# Fitting a minibinder to the exposed sheet of ThiS

The chemical problem at this site was how to cover an exposed, largely nonpolar patch of β-sheet while accommodating the charges and backbone groups around its rim. The target was ThiS from Gammaproteobacteria, a sulfur carrier in thiamine biosynthesis.

Target sequence: MNVVFNGQQVALTDTNLQAFIESQGAVPPFAVAVNGQFVPRSQCAVAELKEGDQIELLSPIQGG

Starting minibinder, 85 residues: NLYLIVRFRKSRLRAPLGISSPEALEESARIFRRMLKSFPGVRRARVKPDAVEILIRKSEAEKSLKEFADSGISLGPEVVGEASQ

Co-folded model of the target and the binder:
Amino acid sequence: MNVVFNGQQVALTDTNLQAFIESQGAVPPFAVAVNGQFVPRSQCAVAELKEGDQIELLSPIQGG
Amino acid sequence: NLYLIVRFRKSRLRAPLGISSPEALEESARIFRRMLKSFPGVRRARVKPDAVEILIRKSEAEKSLKEFADSGISLGPEVVGEASQ
């Protein structure tokens, strides 16, 4: 199955959103949206991706 | 209906993969605007020169902003006004 992650096509076998985020090495803090819709972190584990879904991930600039 | 006007500073965002050029920051702001527009109760979301600004129904604001803060991208939301319909 193929999705678009931050503008790039990515092939995946696990359709679970939380599993996908983890496979990309992302750790909190982050915000994720699927097809322009924000997905709260508490919902990522139950969200399922579909062919062609657009996933966008943001993280804050780390303060120093 | 009573709405809050809330601003989020654009300078606190970065694109995926840590890119921080002015163009990437603007793209991050556009992504953030789309995310905010999807929140329950958000009527309007706009990218402004220094911030992303939303108009959000007051009764839904606390829950929606808390969920975003729980993702770690609260960015210090600043209530700058109220509006009514």
């Amino acid at each position: 199955m193929n999705v678009v992650f931050n503008g790039q096509q990515v092939a995946l076998t696990d359709t679970n959103l939380q599993a996908f985020i983890e496979s990309q090495g992302a750790v909190p803090p982050f915000a994720v949206a699927v097809n322009g819709q924000f997905v709260p972190r508490s919902q990522c584990a139950v969200a399922e991706l579909k062919e062609g879904d657009q996933i966008e991930l943001l993280s804050p600039i780390q303060g120093g | 209906n009573l709405y809050l006007i809330v601003r989020f500073r654009k300078s606190r965002l970065r694109a995926p993969l840590g890119i921080s050029s002015p163009e990437a920051l603007e793209e991050s702001a556009r992504i953030f605007r789309r995310m905010l527009k999807s929140f329950p109760g958000v009527r309007r979301a706009r990218v402004k020169p220094d911030a992303v600004e939303i108009l959000i129904r007051k009764s839904e604001a606390e829950k929606s902003l808390k969920e975003f803060a729980d993702s770690g991208i609260s960015l210090g939301p600043e209530v700058v006004g109220e509006a009514s319909q």

The structures and changes in binding described here were all computed, with nothing measured at the bench.

In the starting model, binder helix 2 laid Met35 across target Ala31, Val32, Ala33, Phe38 and Leu58. Beside it, binder Arg34 formed a salt bridge with target Glu56, and binder Ser38 hydrogen-bonded to the backbone of target Phe38. Each variant was made from, and compared with, the best design so far, called the baseline. Mutations always refer to the binder.

## Around target Leu58 and Phe38

With F32L in helix 2, predicted binding to the target rose. Both side chains rested against target Leu58, and binder Ser71 picked up a contact with target Ala31. The smaller leucine may have let the binder settle more comfortably than the rigid ring did. F32L was carried forward.

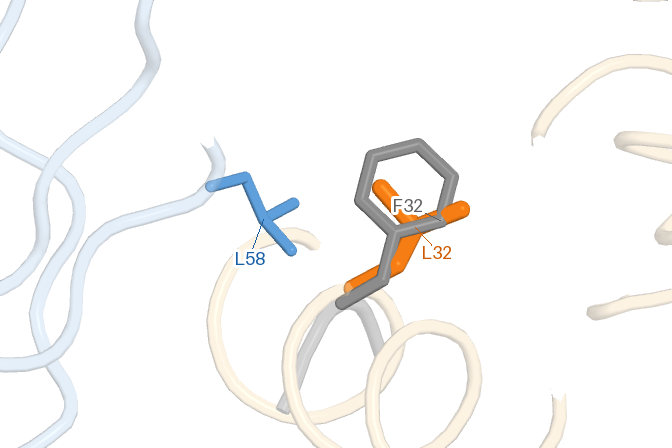
F32L beside target Leu58, with the old side chain in gray, the new one in orange and the target in blue. The close-ups each come from a single predicted structure, whose polar contacts are dashed; the text goes by what most predictions agree on, which may be fewer bonds.

The E67W variant's predicted affinity sank below the baseline. In helix 3, the glutamate had only grazed target Phe38 and Pro40. Tryptophan packed against that phenylalanine, but binder Ile73 lost target Ala31, suggesting that the bulky ring disturbed packing nearby. Glutamate stayed.

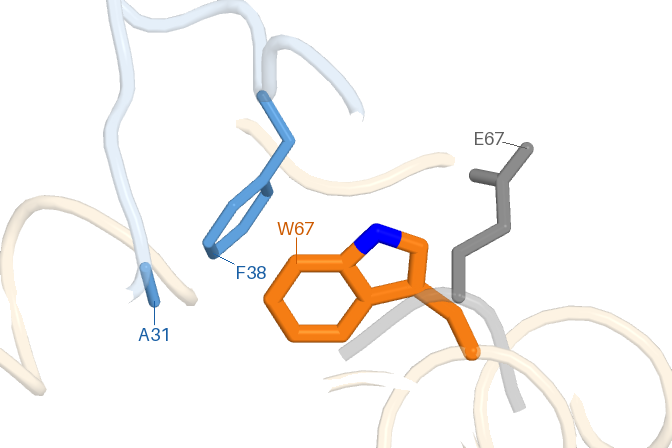
E67W with target Ala31 and Phe38, the old binder laid onto the new pose.

The model said that P16I and L17I, made together in helix 1, greatly weakened the interface. Binder Pro16 had brushed target Pro60, while binder Leu17 lay against target Leu58 and Ser59. The variant could not be placed reliably on ThiS. Adjacent β-branched residues may have strained the local backbone, but neither mutation could be blamed alone, and both were dropped.

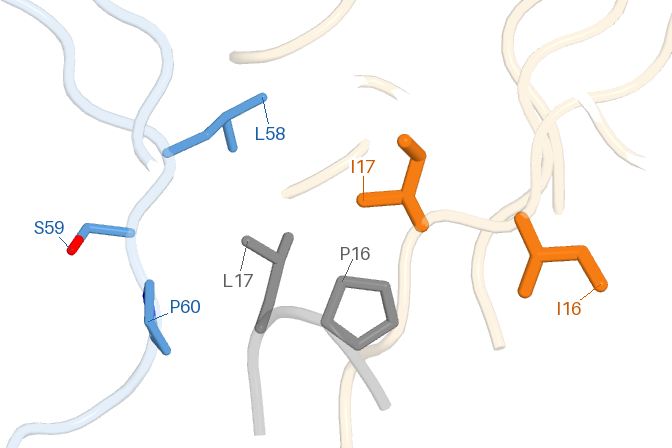
P16I and L17I laid onto the earlier design's pose, with target Leu58, Ser59 and Pro60.

When L32I was tried, modelled binding held about steady. Isoleucine met target Leu58 as leucine had, so either aliphatic shape seemed acceptable. Binder Phe68 lost target Ala31 and binder Ser71 lost a backbone hydrogen bond to target Arg41, at little apparent cost. The baseline kept leucine.

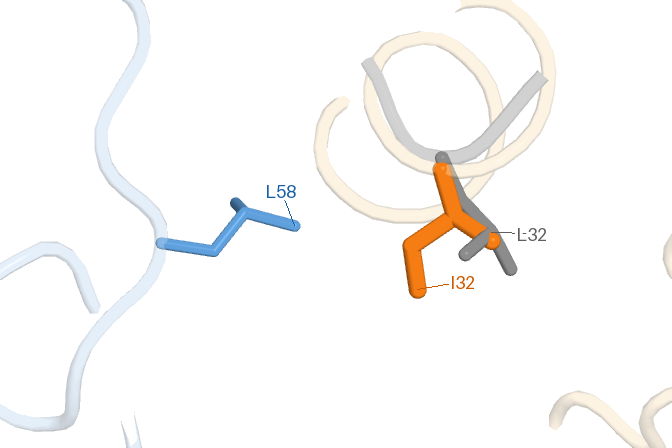
L32I next to target Leu58.

The predicted affinity of the variant combining L17M and L32F fell far below the baseline. Both leucines had touched target Leu58, with binder Leu17 also reaching target Ser59, and no dependable bound arrangement emerged without them. Phenylalanine had already fared worse at binder position 32, but the methionine's share of the loss was unknown. Neither was kept.

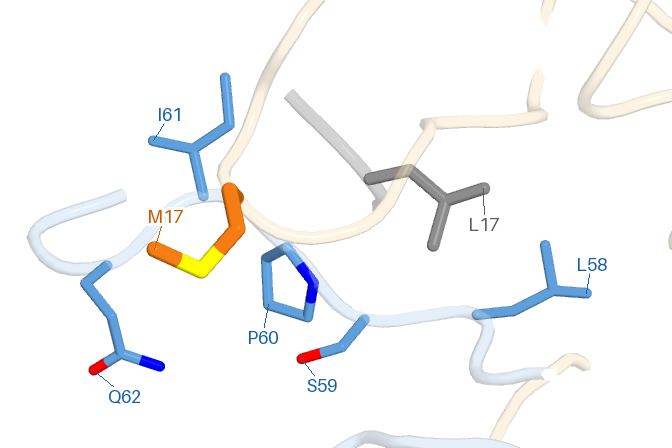
L17M laid onto the earlier design's pose, with target Leu58 through Gln62.

According to the model, L13V in helix 1 together with I73V in the loop after helix 3 strengthened the interface. Binder Leu13 had lacked a steady partner, whereas Val13 reached target Leu58. Binder Val73 gave up that leucine but retained target Pro29, Phe30 and Ala31.

The binder also shifted: its Leu17 left target Leu58 and Ser59, its Glu67 met target Pro40, and its Ser38 backbone hydrogen-bonded to target Gln37. The shorter side chains may have allowed better seating, and they entered the baseline as a pair, with the credit unresolved.

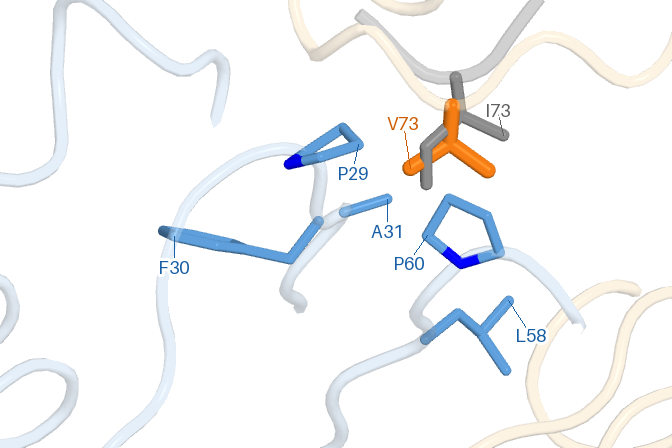
I73V among target Pro29, Phe30, Ala31, Leu58 and Pro60.

With F39L, in the loop after helix 2, computed binding rose. Leucine preserved the contact with target Phe38. Binder Met35 gained target Glu56 and Leu57, and binder Ser71 gained target Phe38, although binder Val73 lost target Pro29. Replacing the ring plausibly let neighboring residues approach while keeping the spot nonpolar. The mutation was retained.

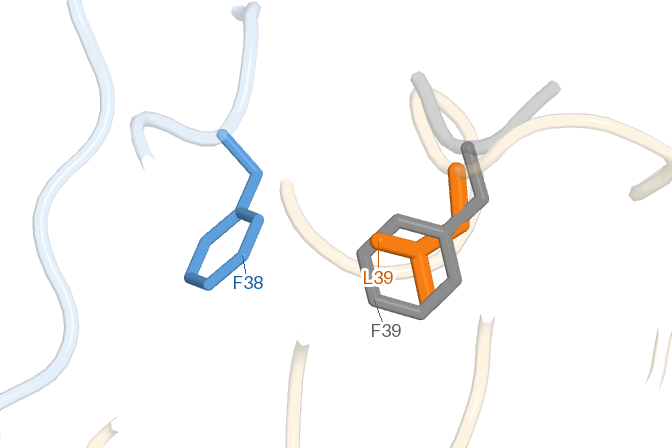
F39L beside target Phe38.

## Helix 1 and the target's loops

The R12M variant's expected affinity stayed roughly level with the baseline. Arginine and methionine made the same main-chain hydrogen bond with the backbone of target Ile61, which may explain why side-chain charge mattered little. Binder Ser71 lost target Phe38, and the baseline was unchanged.

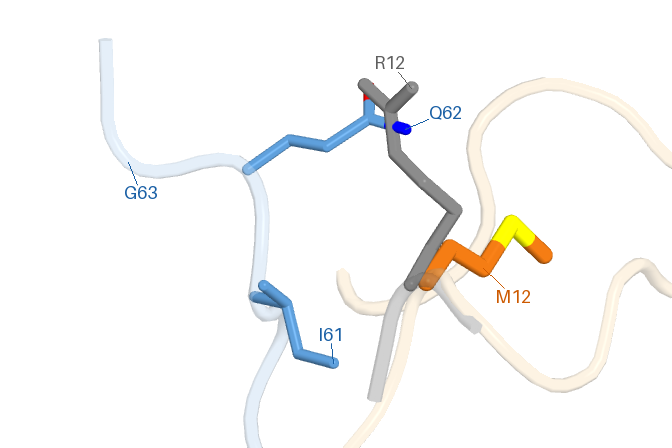
R12M with target Ile61, Gln62 and Gly63.

The model indicated that P16W strengthened the interface. Proline had touched target Leu57, while tryptophan spread across target Pro29, Phe30, Ala31, Leu58 and Pro60 and hydrogen-bonded to the Pro29 backbone. An indole offers both a broad nonpolar face and an NH donor, which likely suited this mix of hydrophobic surface and exposed carbonyl.

As the pose shifted, binder Arg12 and Arg14 lost their backbone pairing with target Ile61 and Ser59. Binder Leu17 regained target Leu58 and Ser59, and binder Ser71 hydrogen-bonded to the backbone of target Arg41. P16W joined the baseline.

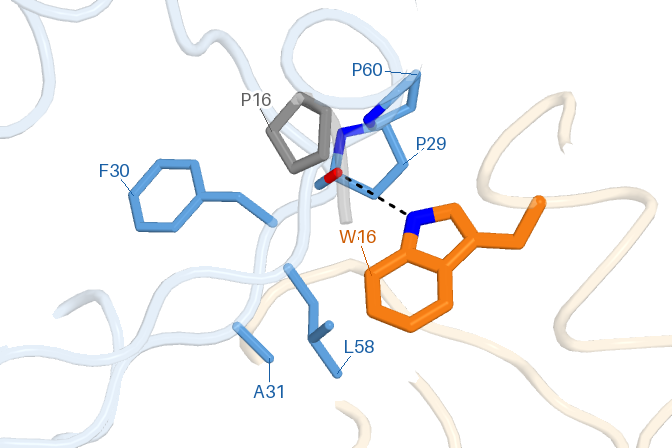
P16W with target Pro29, Phe30, Ala31, Leu58 and Pro60, the old binder laid onto the new pose.

## The rim at target Glu56 and Arg41

When I31E was tried in helix 2, predicted binding dropped. Isoleucine had contacted target Glu56 and Leu58, but glutamate kept only the leucine. Placing one carboxylate near another probably added repulsion to the loss of nonpolar surface. Isoleucine stayed.

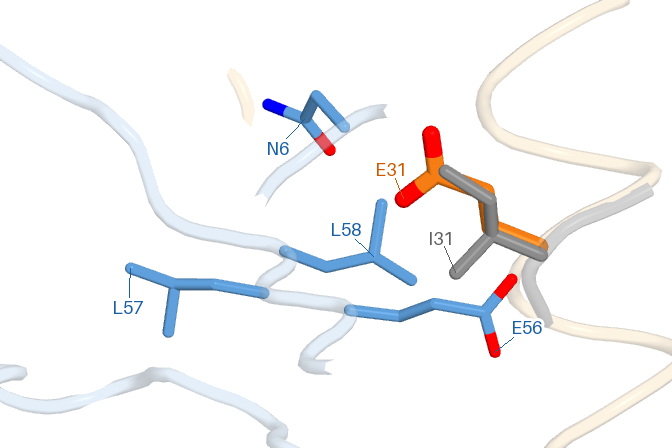
I31E near target Asn6, Glu56, Leu57 and Leu58.

The S71V variant's computed affinity fell below the baseline. Valine touched target Phe30 from helix 3 but had no hydroxyl to bond with the backbone of target Arg41. Binder Val73 also lost target Pro29 and Phe30. The added hydrophobic contact apparently did not cover those costs, so serine remained.

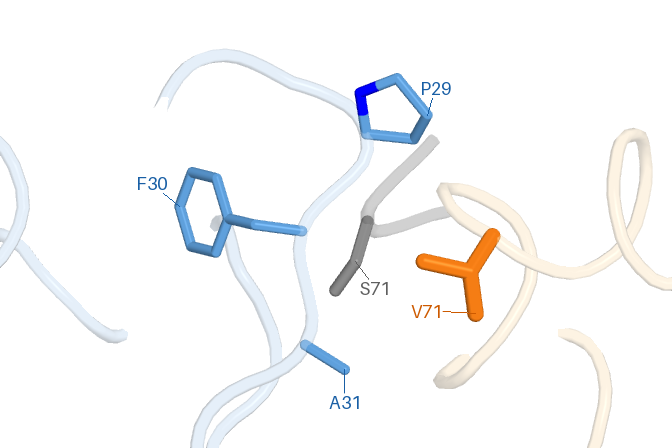
S71V with target Pro29, Phe30 and Ala31, the old binder laid onto the new pose.

In the model, I31Y left the interface about as strong as before. Tyrosine kept isoleucine's contacts with target Glu56 and Leu58 and added target Asn6, while binder Trp16 lost target Ala31. The position seemed to tolerate a larger uncharged residue without rewarding it, and the mutation was not adopted.

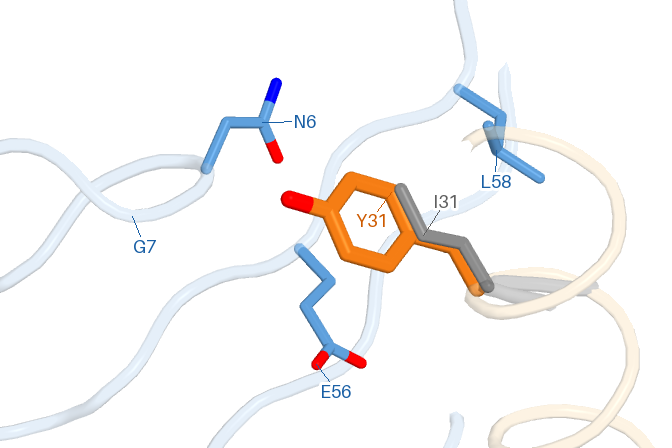
I31Y with target Asn6, Gly7, Glu56 and Leu58.

With S74D, in the loop after helix 3, modelled binding rose. Neither residue touched the target consistently, so direct contacts did not explain it. Nearby, binder Asp70 gained a backbone hydrogen bond to target Arg41. Binder Ser71 met target Pro40 and now bonded to the arginine's backbone through its own main chain instead of its hydroxyl, while binder Trp16 lost target Ala31. Aspartate may have favored a useful conformation at the helix end. It was carried forward.

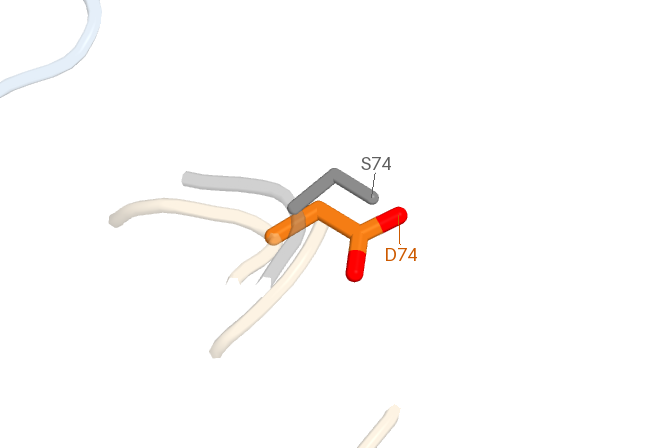
S74D, with no target residue close enough to be drawn.

The S71N variant's predicted affinity sank below the baseline. Asparagine hydrogen-bonded to the backbones of target Phe30 and Arg41 and leaned on target Phe38 and Arg41. However, serine's contact with target Pro40 disappeared, as did the bond from the binder's Gly72 backbone to target Arg41. Main-chain fit seemingly mattered more than the extra side-chain interactions, and serine was kept.

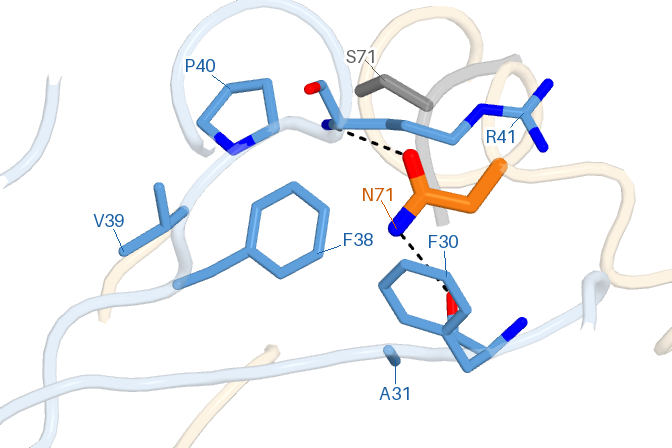
S71N among target Phe30, Ala31 and Phe38 through Arg41.

## From target Pro29 across the sheet

The model said that W16Q weakened the interface. Glutamine merely skimmed target Pro60, giving up the indole's broad packing and its hydrogen bond to target Pro29. Binder Asp70 also lost its bond to target Arg41. Glutamine can donate hydrogen bonds too, but presumably lacked the nonpolar surface to sit there. Tryptophan stayed.

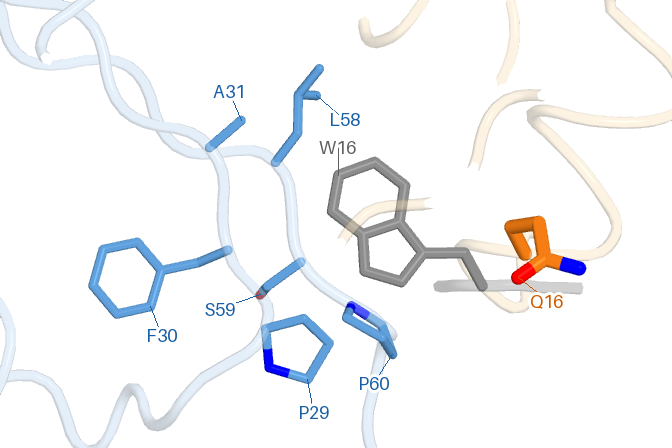
W16Q with target Pro29 through Ala31 and Leu58 through Pro60.

When V73L was tried, computed binding dropped. Both residues contacted target Pro29, but binder Trp16 lost its hydrogen bond to that proline and its packing against target Phe30 and Leu58. The longer leucine may have crowded the indole, so this was likely a cost paid by a neighbor. Valine remained.

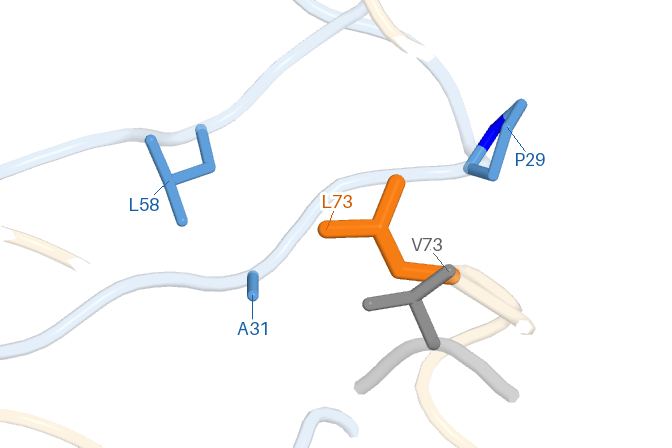
V73L near target Pro29, Ala31 and Leu58.

The S71M variant's expected affinity fell below the baseline. Methionine exchanged serine's partners, target Pro40 and Arg41, for target Phe30 and Ala31. The backbones of binder Asp70 and Gly72 also let go of the arginine. As with valine and asparagine, a larger residue appeared to disrupt this helix end, and it was discarded.

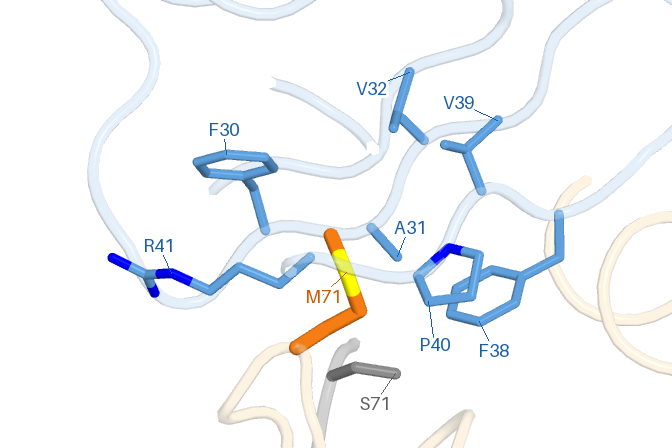
S71M with target Phe30 through Val32 and Phe38 through Arg41.

According to the model, L32G severely weakened the interface. Leucine only grazed target Leu58 in this baseline, as did glycine, so the direct contact explained little. Binder Trp16, however, lost target Pro29 and Phe30, and new contacts from binder Ala15 and Val73 to target Ile61 and Pro60 did not compensate. Glycine may have loosened helix 2 or left a cavity in the binder. Leucine was retained.

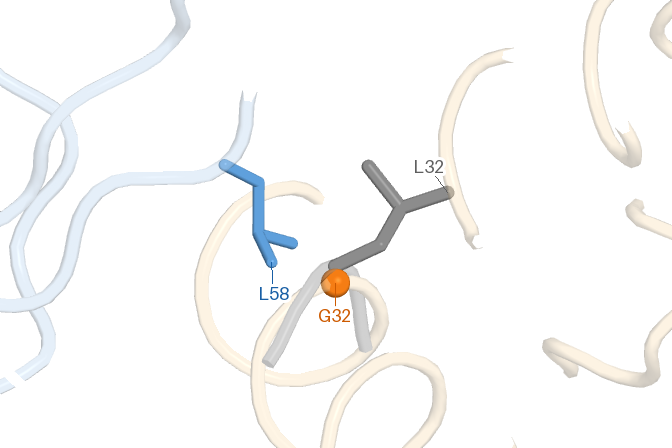
L32G beside target Leu58.

## The whole interface

The best design overall carried L13V, P16W, F32L, F39L, I73V and S74D. Its predicted binding was far better than that of the start, and its interface was modelled with confidence.

Final sequence: NLYLIVRFRKSRVRAWLGISSPEALEESARILRRMLKSLPGVRRARVKPDAVEILIRKSEAEKSLKEFADSGVDLGPEVVGEASQ

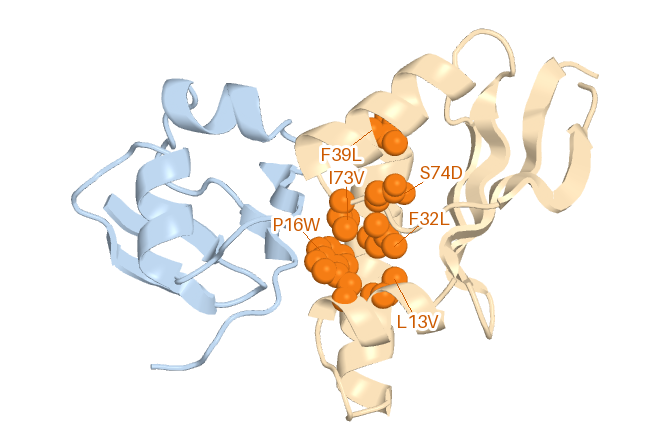
The final complex, with ThiS in pale blue, the binder in pale orange and side chains that differ from the start as orange spheres.

The predictions favored a nonpolar center, with binder Met35 over the sheet and binder Leu17 and Ile31 against target Leu58. Binder position 16 did best with a broad aromatic residue able to hydrogen-bond to target Pro29. Medium aliphatic residues were preferred to phenylalanine at binder positions 32 and 39, the latter joining binder Phe68 on target Phe38.

At the rim, the favored design kept binder Arg34 paired with target Glu56 and binder Ser38 bonded to the backbone of target Phe38. The backbone of binder residues 70 to 72 engaged target Arg41, and this region did best with a small serine at 71, a compact valine at 73 and aspartate at 74.

The predictions argued against a negative charge at binder position 31, glycine at 32, tryptophan at 67 and larger residues at 71 or 73. Replacing binder Leu17 also looked risky, though it was only tested alongside other mutations.